User: The target is an OmpH family outer membrane protein from Bacteroidales, or possibly one domain of it. Its site is mostly helical, mixing hydrophobic patches with many acidic side chains.

Target sequence: MKKVLLVFGLLMMISMGNSFAQKYALIDMEYILKRIPAYESATKQLEAMTEEWQAEVDKEVETVNAMYKKYQADLAFLAGSEKTKRENEIVAKENAIQELRNQYFGPQGALFEQQEKLIKPIQDNIYEAIKAISTEEGYALVLDRASATSVIFASPSIDISDLVLSRLGY

Starting minibinder, with three helices: MEKKLKKFLKKILAKILGKSYGEQFQALIKAGYKFMGGSDDPKERKKQRKLATKVALEVIHEAQLEQMLKSQ

The predicted pose of the binder on its target:
Amino acid sequence: MKKVLLVFGLLMMISMGNSFAQKYALIDMEYILKRIPAYESATKQLEAMTEEWQAEVDKEVETVNAMYKKYQADLAFLAGSEKTKRENEIVAKENAIQELRNQYFGPQGALFEQQEKLIKPIQDNIYEAIKAISTEEGYALVLDRASATSVIFASPSIDISDLVLSRLGY
Amino acid sequence: MEKKLKKFLKKILAKILGKSYGEQFQALIKAGYKFMGGSDDPKERKKQRKLATKVALEVIHEAQLEQMLKSQ
Repeated sequence: MKKVLLVFGLLMMISMGNSFAQKYALIDMEYILKRIPAYESATKQLEAMTEEWQAEVDKEVETVNAMYKKYQADLAFLAGSEKTKRENEIVAKENAIQELRNQYFGPQGALFEQQEKLIKPIQDNIYEAIKAISTEEGYALVLDRASATSVIFASPSIDISDLVLSRLGY
Repeated sequence: MEKKLKKFLKKILAKILGKSYGEQFQALIKAGYKFMGGSDDPKERKKQRKLATKVALEVIHEAQLEQMLKSQ
């Protein structure tokens, strides 16, 4: 009698677990990031840096454009070796501009380094908060609202964005 | 305008998720400036550049977080 009840109880627990083990949450990444003062500060730093780097690149592009216009204006009067020298100077300047762009915006450039320094730690903290909440609350799935475009309707109670912010101290 | 710009840049980024951070940024800045039409007025050009930069960074950073979550 007790063995039958124990097996039945175990089967009930297995069935119940299978029936409601799928606890879901939504987050709003845009909402979370906008409410972290350190992210706002870091983003404004990045914006200022990129403006300076882009202005430097733009100035160099203006220089090479002026060199090209001067070359075109002089073309009818240039001798063969002088023409080639002018062309080589323009090409060398264009190559230098591409190197400058790569220094700032390349895969291991200054922008990447600053993003890793200023933004990545904030993203890591958000990620770890979501993991911790998911473990504590038993969420099997967490969806970002921006990626959940096929979700037509969801209860406000499954949005944990404010809980994430609270855990981060905001 | 900003919401329409963000939606547009998300579409562009989805096509280049495999590119480096800098390449994604440069592509989004270029696309964002074209989306807003550009300008010969230096003040308006600076305003458009600032908005494109802000939205491009937001879009990339949000996508990075989503990718981190998906890698679980």

Expert: The structures and binding effects here are all computed estimates that experiments would have to confirm. Mutations are always in the binder, and each mutant is compared with the parent, the best design so far.

User: In helix 3, Thr53 touches target Glu47, Gln64 hydrogen-bonds to Gln115 and Gln123, Glu66 bonds to Ser147, and Met68 lies against Tyr127. What would you anticipate from p.Thr53Ala, p.Gln64His, p.Glu66His and p.Met68Asp?

Expert: A large predicted decline, with no reliable binding arrangement. One possible cause is that Asp68 puts an acid beside target Asp124.

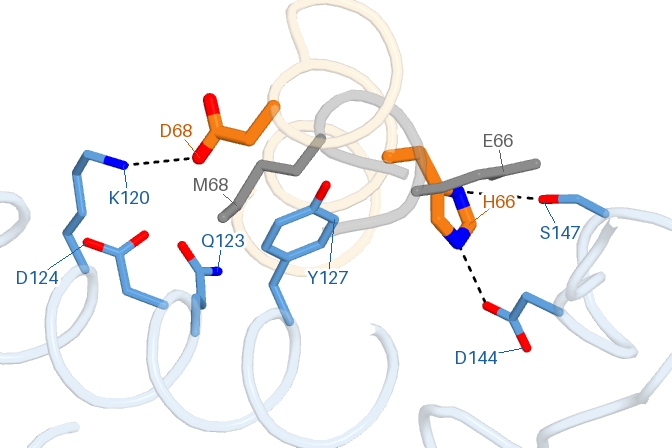
Binder p.Glu66His and p.Met68Asp near target Asp124, Tyr127 and Ser147, with old side chains gray, new ones orange and target residues blue. In every panel, a dashed line is a polar contact in that particular model; the description keeps to bonds found in a majority of the models.

User: Lys10 grazes target Ala146, Phe25 rests on Thr50, Phe105 and Leu111, and Leu57 meets Leu46. Do p.Lys10Arg, p.Phe25Met and p.Leu57Ala make the binder stickier?

Expert: Yes, it is predicted to be stickier, and becomes the parent. Met25 keeps target Thr50 and Leu111, while Ala57 gives up Leu46, which binder Tyr21 picks up. These contacts do not clearly explain the gain.

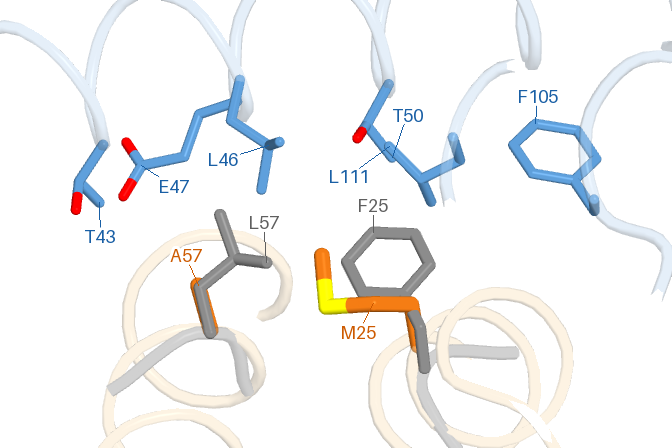
Binder p.Phe25Met and p.Leu57Ala near target Leu46, Thr50, Phe105 and Leu111.

User: Gln26 contacts target Phe105, Ile29 brushes Thr50, Lys54 meets Glu47, and Gln72 meets Tyr127. Briefly: p.Gln26Phe, p.Ile29Ser, p.Lys54Tyr and p.Gln72Trp, and binding?

Expert: They greatly impair predicted binding. The binder sits differently, with Phe26 on target Thr43 and Trp72 on target Tyr68, so the new aromatics may fit the original arrangement poorly.

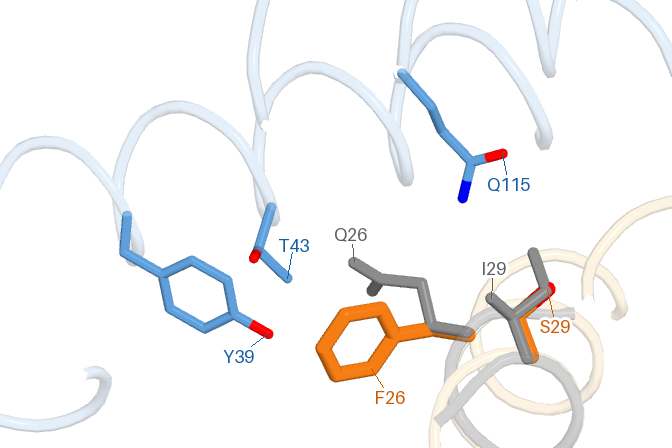
Binder p.Gln26Phe and p.Ile29Ser near target Tyr39, Thr43 and Gln115, with the parent overlaid on the mutant's pose.

User: Arg49 forms a salt bridge with target Asp58, while Met68 and Leu69 share target Tyr127. What would you expect from p.Arg49Asn, p.Met68Tyr and p.Leu69Phe?

Expert: A steep decline in modelled binding. Tyr68 hydrogen-bonds to target Asp124 and Phe69 reaches Met29 and Ile126, but Asn49 loses the salt bridge, which may outweigh those additions.

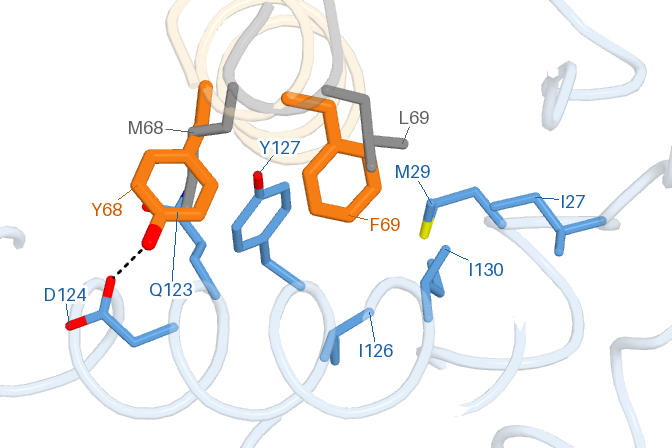
Binder p.Leu69Phe and p.Met68Tyr near target Met29, Asp124 and Tyr127.

User: Arg49 pairs with target Asp58, Glu58 sits near Glu30, Gln64 bonds to Gln115 and Gln123, and Leu65 nestles against Met29 and Ile126. Do p.Arg49Lys, p.Glu58Asp, p.Gln64Tyr and p.Leu65Lys make it stickier?

Expert: No, far less sticky by prediction, with no dependable placement. Burying the charge of Lys65 in a hydrophobic patch is a plausible cost.

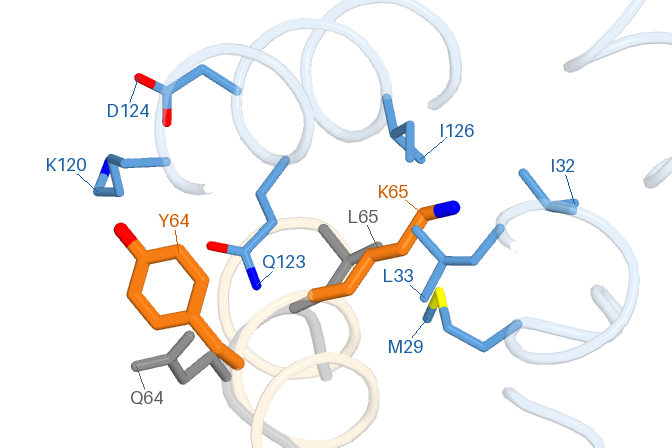
Binder p.Leu65Lys and p.Gln64Tyr, overlaid on the parent's pose, near target Met29, Gln123 and Ile126.

User: Thr53 touches target Glu47 and Thr50, Ala57 skims Glu47, Val59 has no lasting contact, and binder Glu62 lies against target Met29 and Glu30. In short: p.Thr53Val, p.Ala57Leu, p.Val59Ala and p.Glu62Leu, and binding?

Expert: They improve predicted binding, and this mutant becomes the parent. Leu57 regains target Leu46, and Leu62 keeps its neighbours without setting an acid against Glu30, which now pairs with binder Arg10. Less repulsion and more hydrophobic contact probably help, though no mutation is isolated.

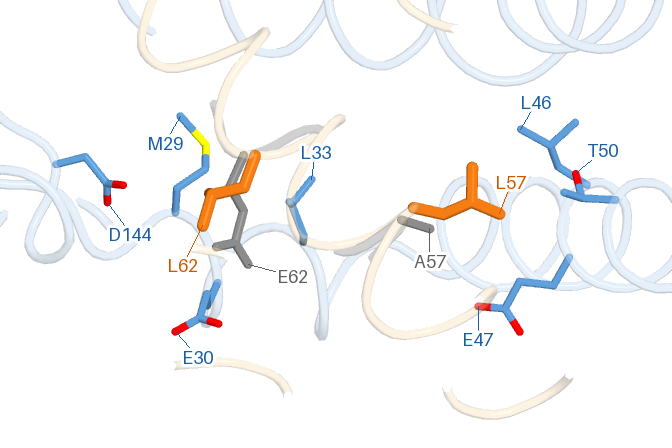
Binder p.Glu62Leu and p.Ala57Leu near target Met29, Glu30, Leu46 and Glu47.

User: Gly22 grazes target Phe105, Lys46 grazes Glu51, Leu62 covers Met29 and Glu30, and Gln64 bonds to Gln123. What would you anticipate from p.Gly22Met, p.Lys46Asn, p.Leu62Met and p.Gln64Tyr?

Expert: A large computed decline. Met22 gains contacts around target Phe105, but Met62 leaves Glu30 and Tyr64 touches Gln123 without the hydrogen bond, losses that may matter more.

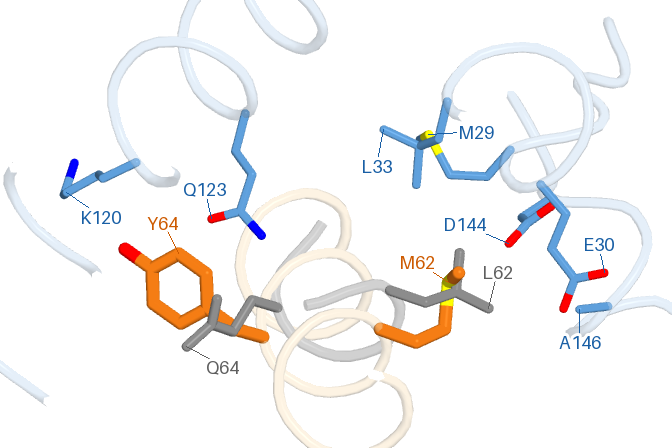
Binder p.Leu62Met and p.Gln64Tyr near target Met29, Glu30 and Gln123.

User: Leu57 touches target Leu46, Leu62 covers Met29 and Glu30, and Leu65 sits among Met29, Leu33, Gln123 and Ile126. Do p.Leu57Ala, p.Leu62Val and p.Leu65Phe make it stickier?

Expert: No, it is predicted to be less sticky. Phe65 reaches target Ile27, Tyr127 and Ile130 but leaves Leu33, while both smaller side chains lose contacts. The leucines may simply fit this surface better.

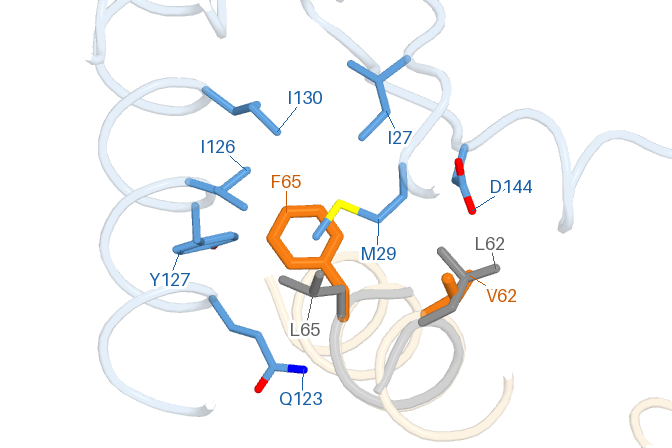
Binder p.Leu65Phe and p.Leu62Val near target Ile27, Met29, Ile126 and Ile130.

User: His61 touches target Ile119, Glu66 sits against Asp144, Met68 meets Gln123 and Tyr127, and Leu69 meets Tyr127 and Ile130. Briefly: p.His61Asn, p.Glu66Asn, p.Met68Arg and p.Leu69Tyr?

Expert: Essentially no predicted effect, so the parent stays. Asn66 hydrogen-bonds to target Asp144 and Arg68 pairs with Asp124, perhaps offsetting the hydrophobic contacts lost at binder positions 61 and 69.

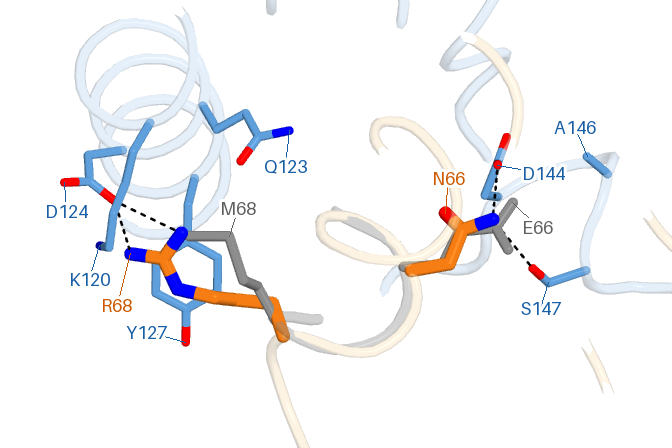
Binder p.Met68Arg and p.Glu66Asn near target Asp124, Tyr127 and Asp144.

User: Lys6 and Arg10 form salt bridges with target Glu30, Ile29 touches Gln54, and Arg49 bridges Glu51 and Asp58. What would you expect from p.Lys6Arg, p.Arg10Trp, p.Ile29Ser and p.Arg49Lys?

Expert: A sharp predicted decline, with no trustworthy complex. Tryptophan cannot form a salt bridge, and lysine may not span the acids as arginine's broad tip does.

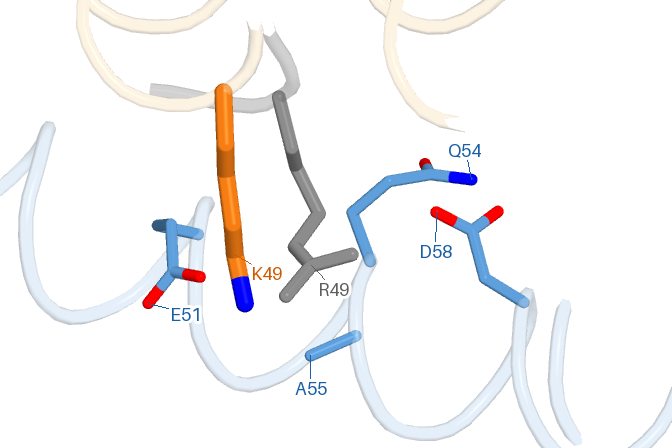
Binder p.Arg49Lys, overlaid on the parent's pose, near target Glu51, Gln54 and Asp58.

User: Arg10 pairs with target Glu30, Met25 touches Leu111, and Met68 meets Gln123 and Tyr127. Do p.Arg10Lys, p.Met25Phe and p.Met68Arg make it stickier?

Expert: No, about equally sticky in the model, and the parent is kept. Lys10 preserves the salt bridge, Phe25 adds target Thr50 and Phe105, and Arg68 pairs with Asp124. Nearby target Lys120 may repel that arginine and cancel some benefit.

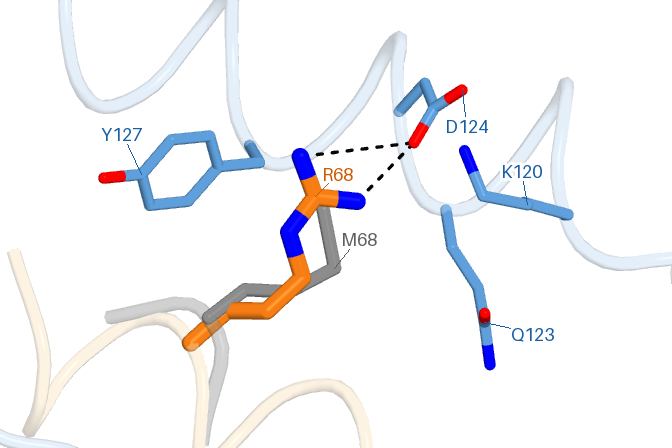
Binder p.Met68Arg near target Lys120, Asp124 and Tyr127.

User: Arg10 pairs with target Glu30, Glu23 skims Phe105, Arg45 pairs with target Glu62, and Glu66 bonds to Ser147. In short: p.Arg10Tyr, p.Glu23Lys, p.Arg45Val and p.Glu66Arg, and binding?

Expert: They severely impair computed binding. Arg66 gains a salt bridge to target Asp144, but that probably cannot repay the lost bridges to Glu30 and Glu62, or the hydrogen bonds lost from binder Gln26 and Tyr33.

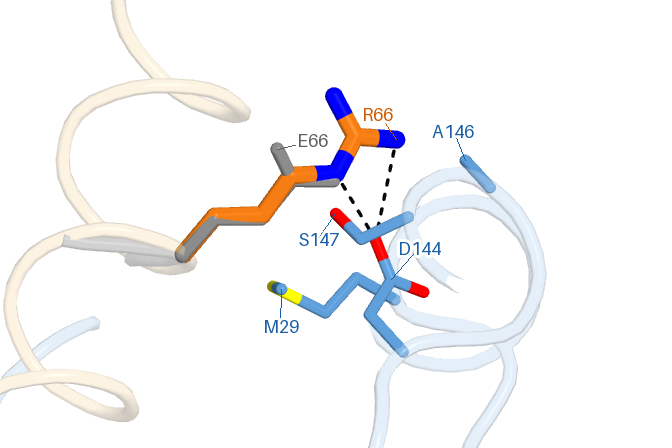
Binder p.Glu66Arg near target Asp144 and Ser147.

User: Gln26 bonds to target Gln54 and Arg101, Arg49 bridges Glu51 and Asp58, Lys54 touches Glu47, and Leu65 fills the Met29 patch. What would you anticipate from p.Gln26Tyr, p.Arg49His, p.Lys54Tyr and p.Leu65Asn?

Expert: A large predicted decline. Tyr26 loses the hydrogen bonds, His49 loses the salt bridges, and Asn65 bonds to target Gln123 but leaves Leu33 and Ile126. Both polar and hydrophobic anchoring likely suffer.

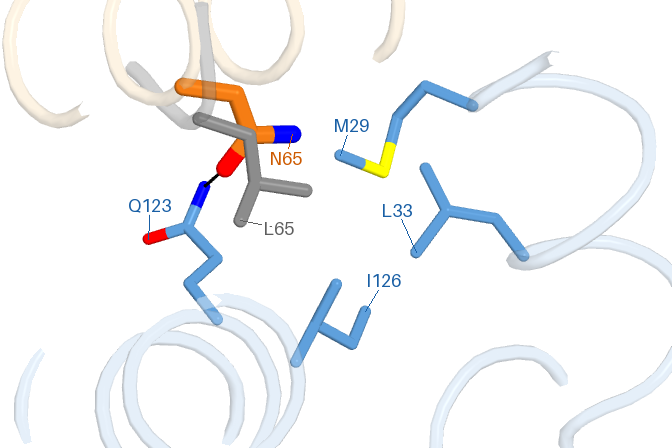
Binder p.Leu65Asn near target Met29, Leu33, Gln123 and Ile126.

User: Glu58 sits near target Glu47, Met68 touches Gln123 and Tyr127, and Leu69 touches Tyr127 and Ile130. Do p.Glu58Arg, p.Met68Leu and p.Leu69Met make it stickier?

Expert: No, predicted stickiness is about equal, so the parent remains. Arg58 pairs with target Glu40 and Glu47, Met69 adds Ile27 and Val142, and Leu68 loses Gln123. The contacts look favorable overall and do not explain the lack of gain.

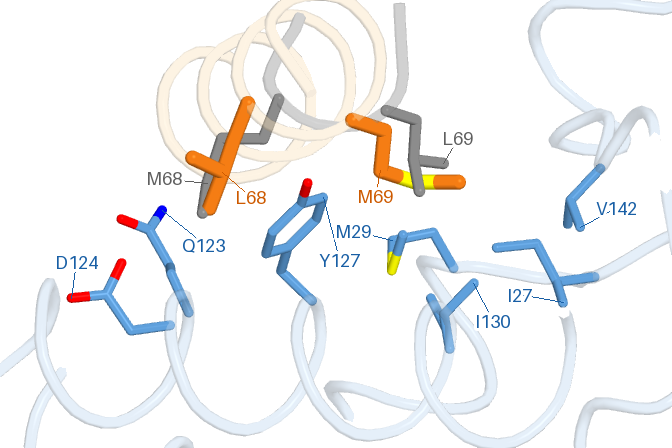
Binder p.Leu69Met and p.Met68Leu near target Ile27, Tyr127, Ile130 and Val142.

User: Lys54 touches target Glu47, while Gln64, Leu65 and Met68 gather around target Gln123. Briefly: p.Lys54His, p.Gln64His, p.Leu65Ile and p.Met68Asn?

Expert: They impair modelled binding. His54 hydrogen-bonds to target Glu47, but His64 and Asn68 make no stable contact, and Ile65 misses Ile126. This end of helix 3 probably holds more loosely.

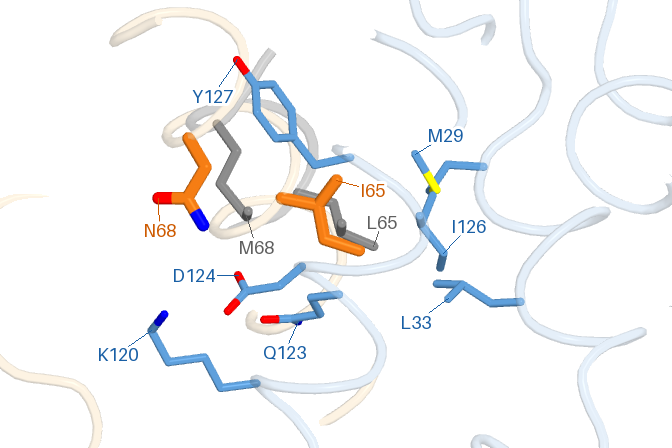
Binder p.Leu65Ile and p.Met68Asn near target Met29, Gln123, Ile126 and Tyr127.

User: Tyr21 rests on target Leu111, Phe112 and Gln115, Gln26 bonds to Gln54 and Arg101, Lys54 touches Glu47, and Leu57 meets Leu46. What would you expect from p.Tyr21Met, p.Gln26Arg, p.Lys54His and p.Leu57Val?

Expert: Essentially no predicted change, and the parent stays. Met21 loses target Phe112, Val57 loses Leu46, and Arg26 approaches the like-charged Arg101. New hydrogen bonds from binder His54 and His61 to target Glu47 and Tyr39, respectively, may compensate.

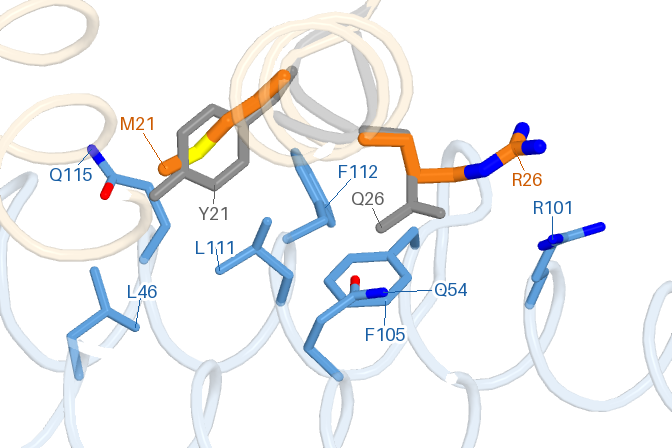
Binder p.Tyr21Met and p.Gln26Arg near target Arg101, Phe105, Leu111 and Phe112.

User: Gly22 brushes target Phe105, Gln64 bonds to Gln123, and Gln72 bonds to Tyr127. Do p.Gly22Glu, p.Gln64Phe and p.Gln72His make it stickier?

Expert: No, less sticky by prediction. Glu22 adds hydrogen bonds to target Gln98 and the Phe105 backbone, but Phe64 and His72 lose the bonds the glutamines make, which may be worth more.

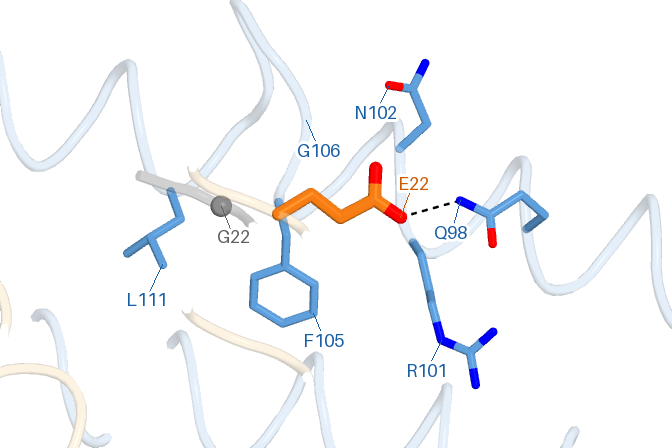
Binder p.Gly22Glu near target Gln98, Arg101 and Phe105.

User: Which design comes out best overall?

Expert: The parent carrying p.Lys10Arg, p.Phe25Met, p.Thr53Val, p.Val59Ala and p.Glu62Leu, with Leu57 restored. It is predicted to bind far better than the starting design.

Its sequence: MEKKLKKFLRKILAKILGKSYGEQMQALIKAGYKFMGGSDDPKERKKQRKLAVKVALEAIHLAQLEQMLKSQ

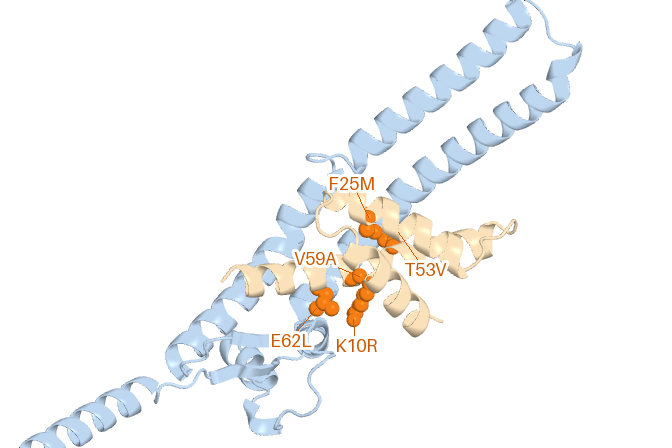
The final complex, with the target pale blue, the binder pale orange and side chains that differ from the start as orange spheres.

User: What does this target want from a binder?

Expert: The predictions favor aliphatic side chains along helix 3: Val53 and Leu57 by target Leu46, Glu47 and Thr50, and Leu62 and Leu65 around target Met29. Binder positions 21 and 25 add large hydrophobic groups against target Leu111. Positive side chains suit the surrounding acids, with Lys6 and Arg10 at target Glu30, Arg45 at target Glu62, and Arg49 at Glu51 and Asp58. Binder Gln64 supplies a hydrogen bond to target Gln123.

The predictions argue against an acid at binder position 62 and against replacing Arg49, Gln64 or Leu65. Every mutant altering one of those three fares worse, although other mutations always come along, so each role is an inference. Binder positions 68 and 69 tolerate more variety. Above all, the predictions favor keeping the established salt bridges and hydrogen bonds over trading them for bulkier side chains.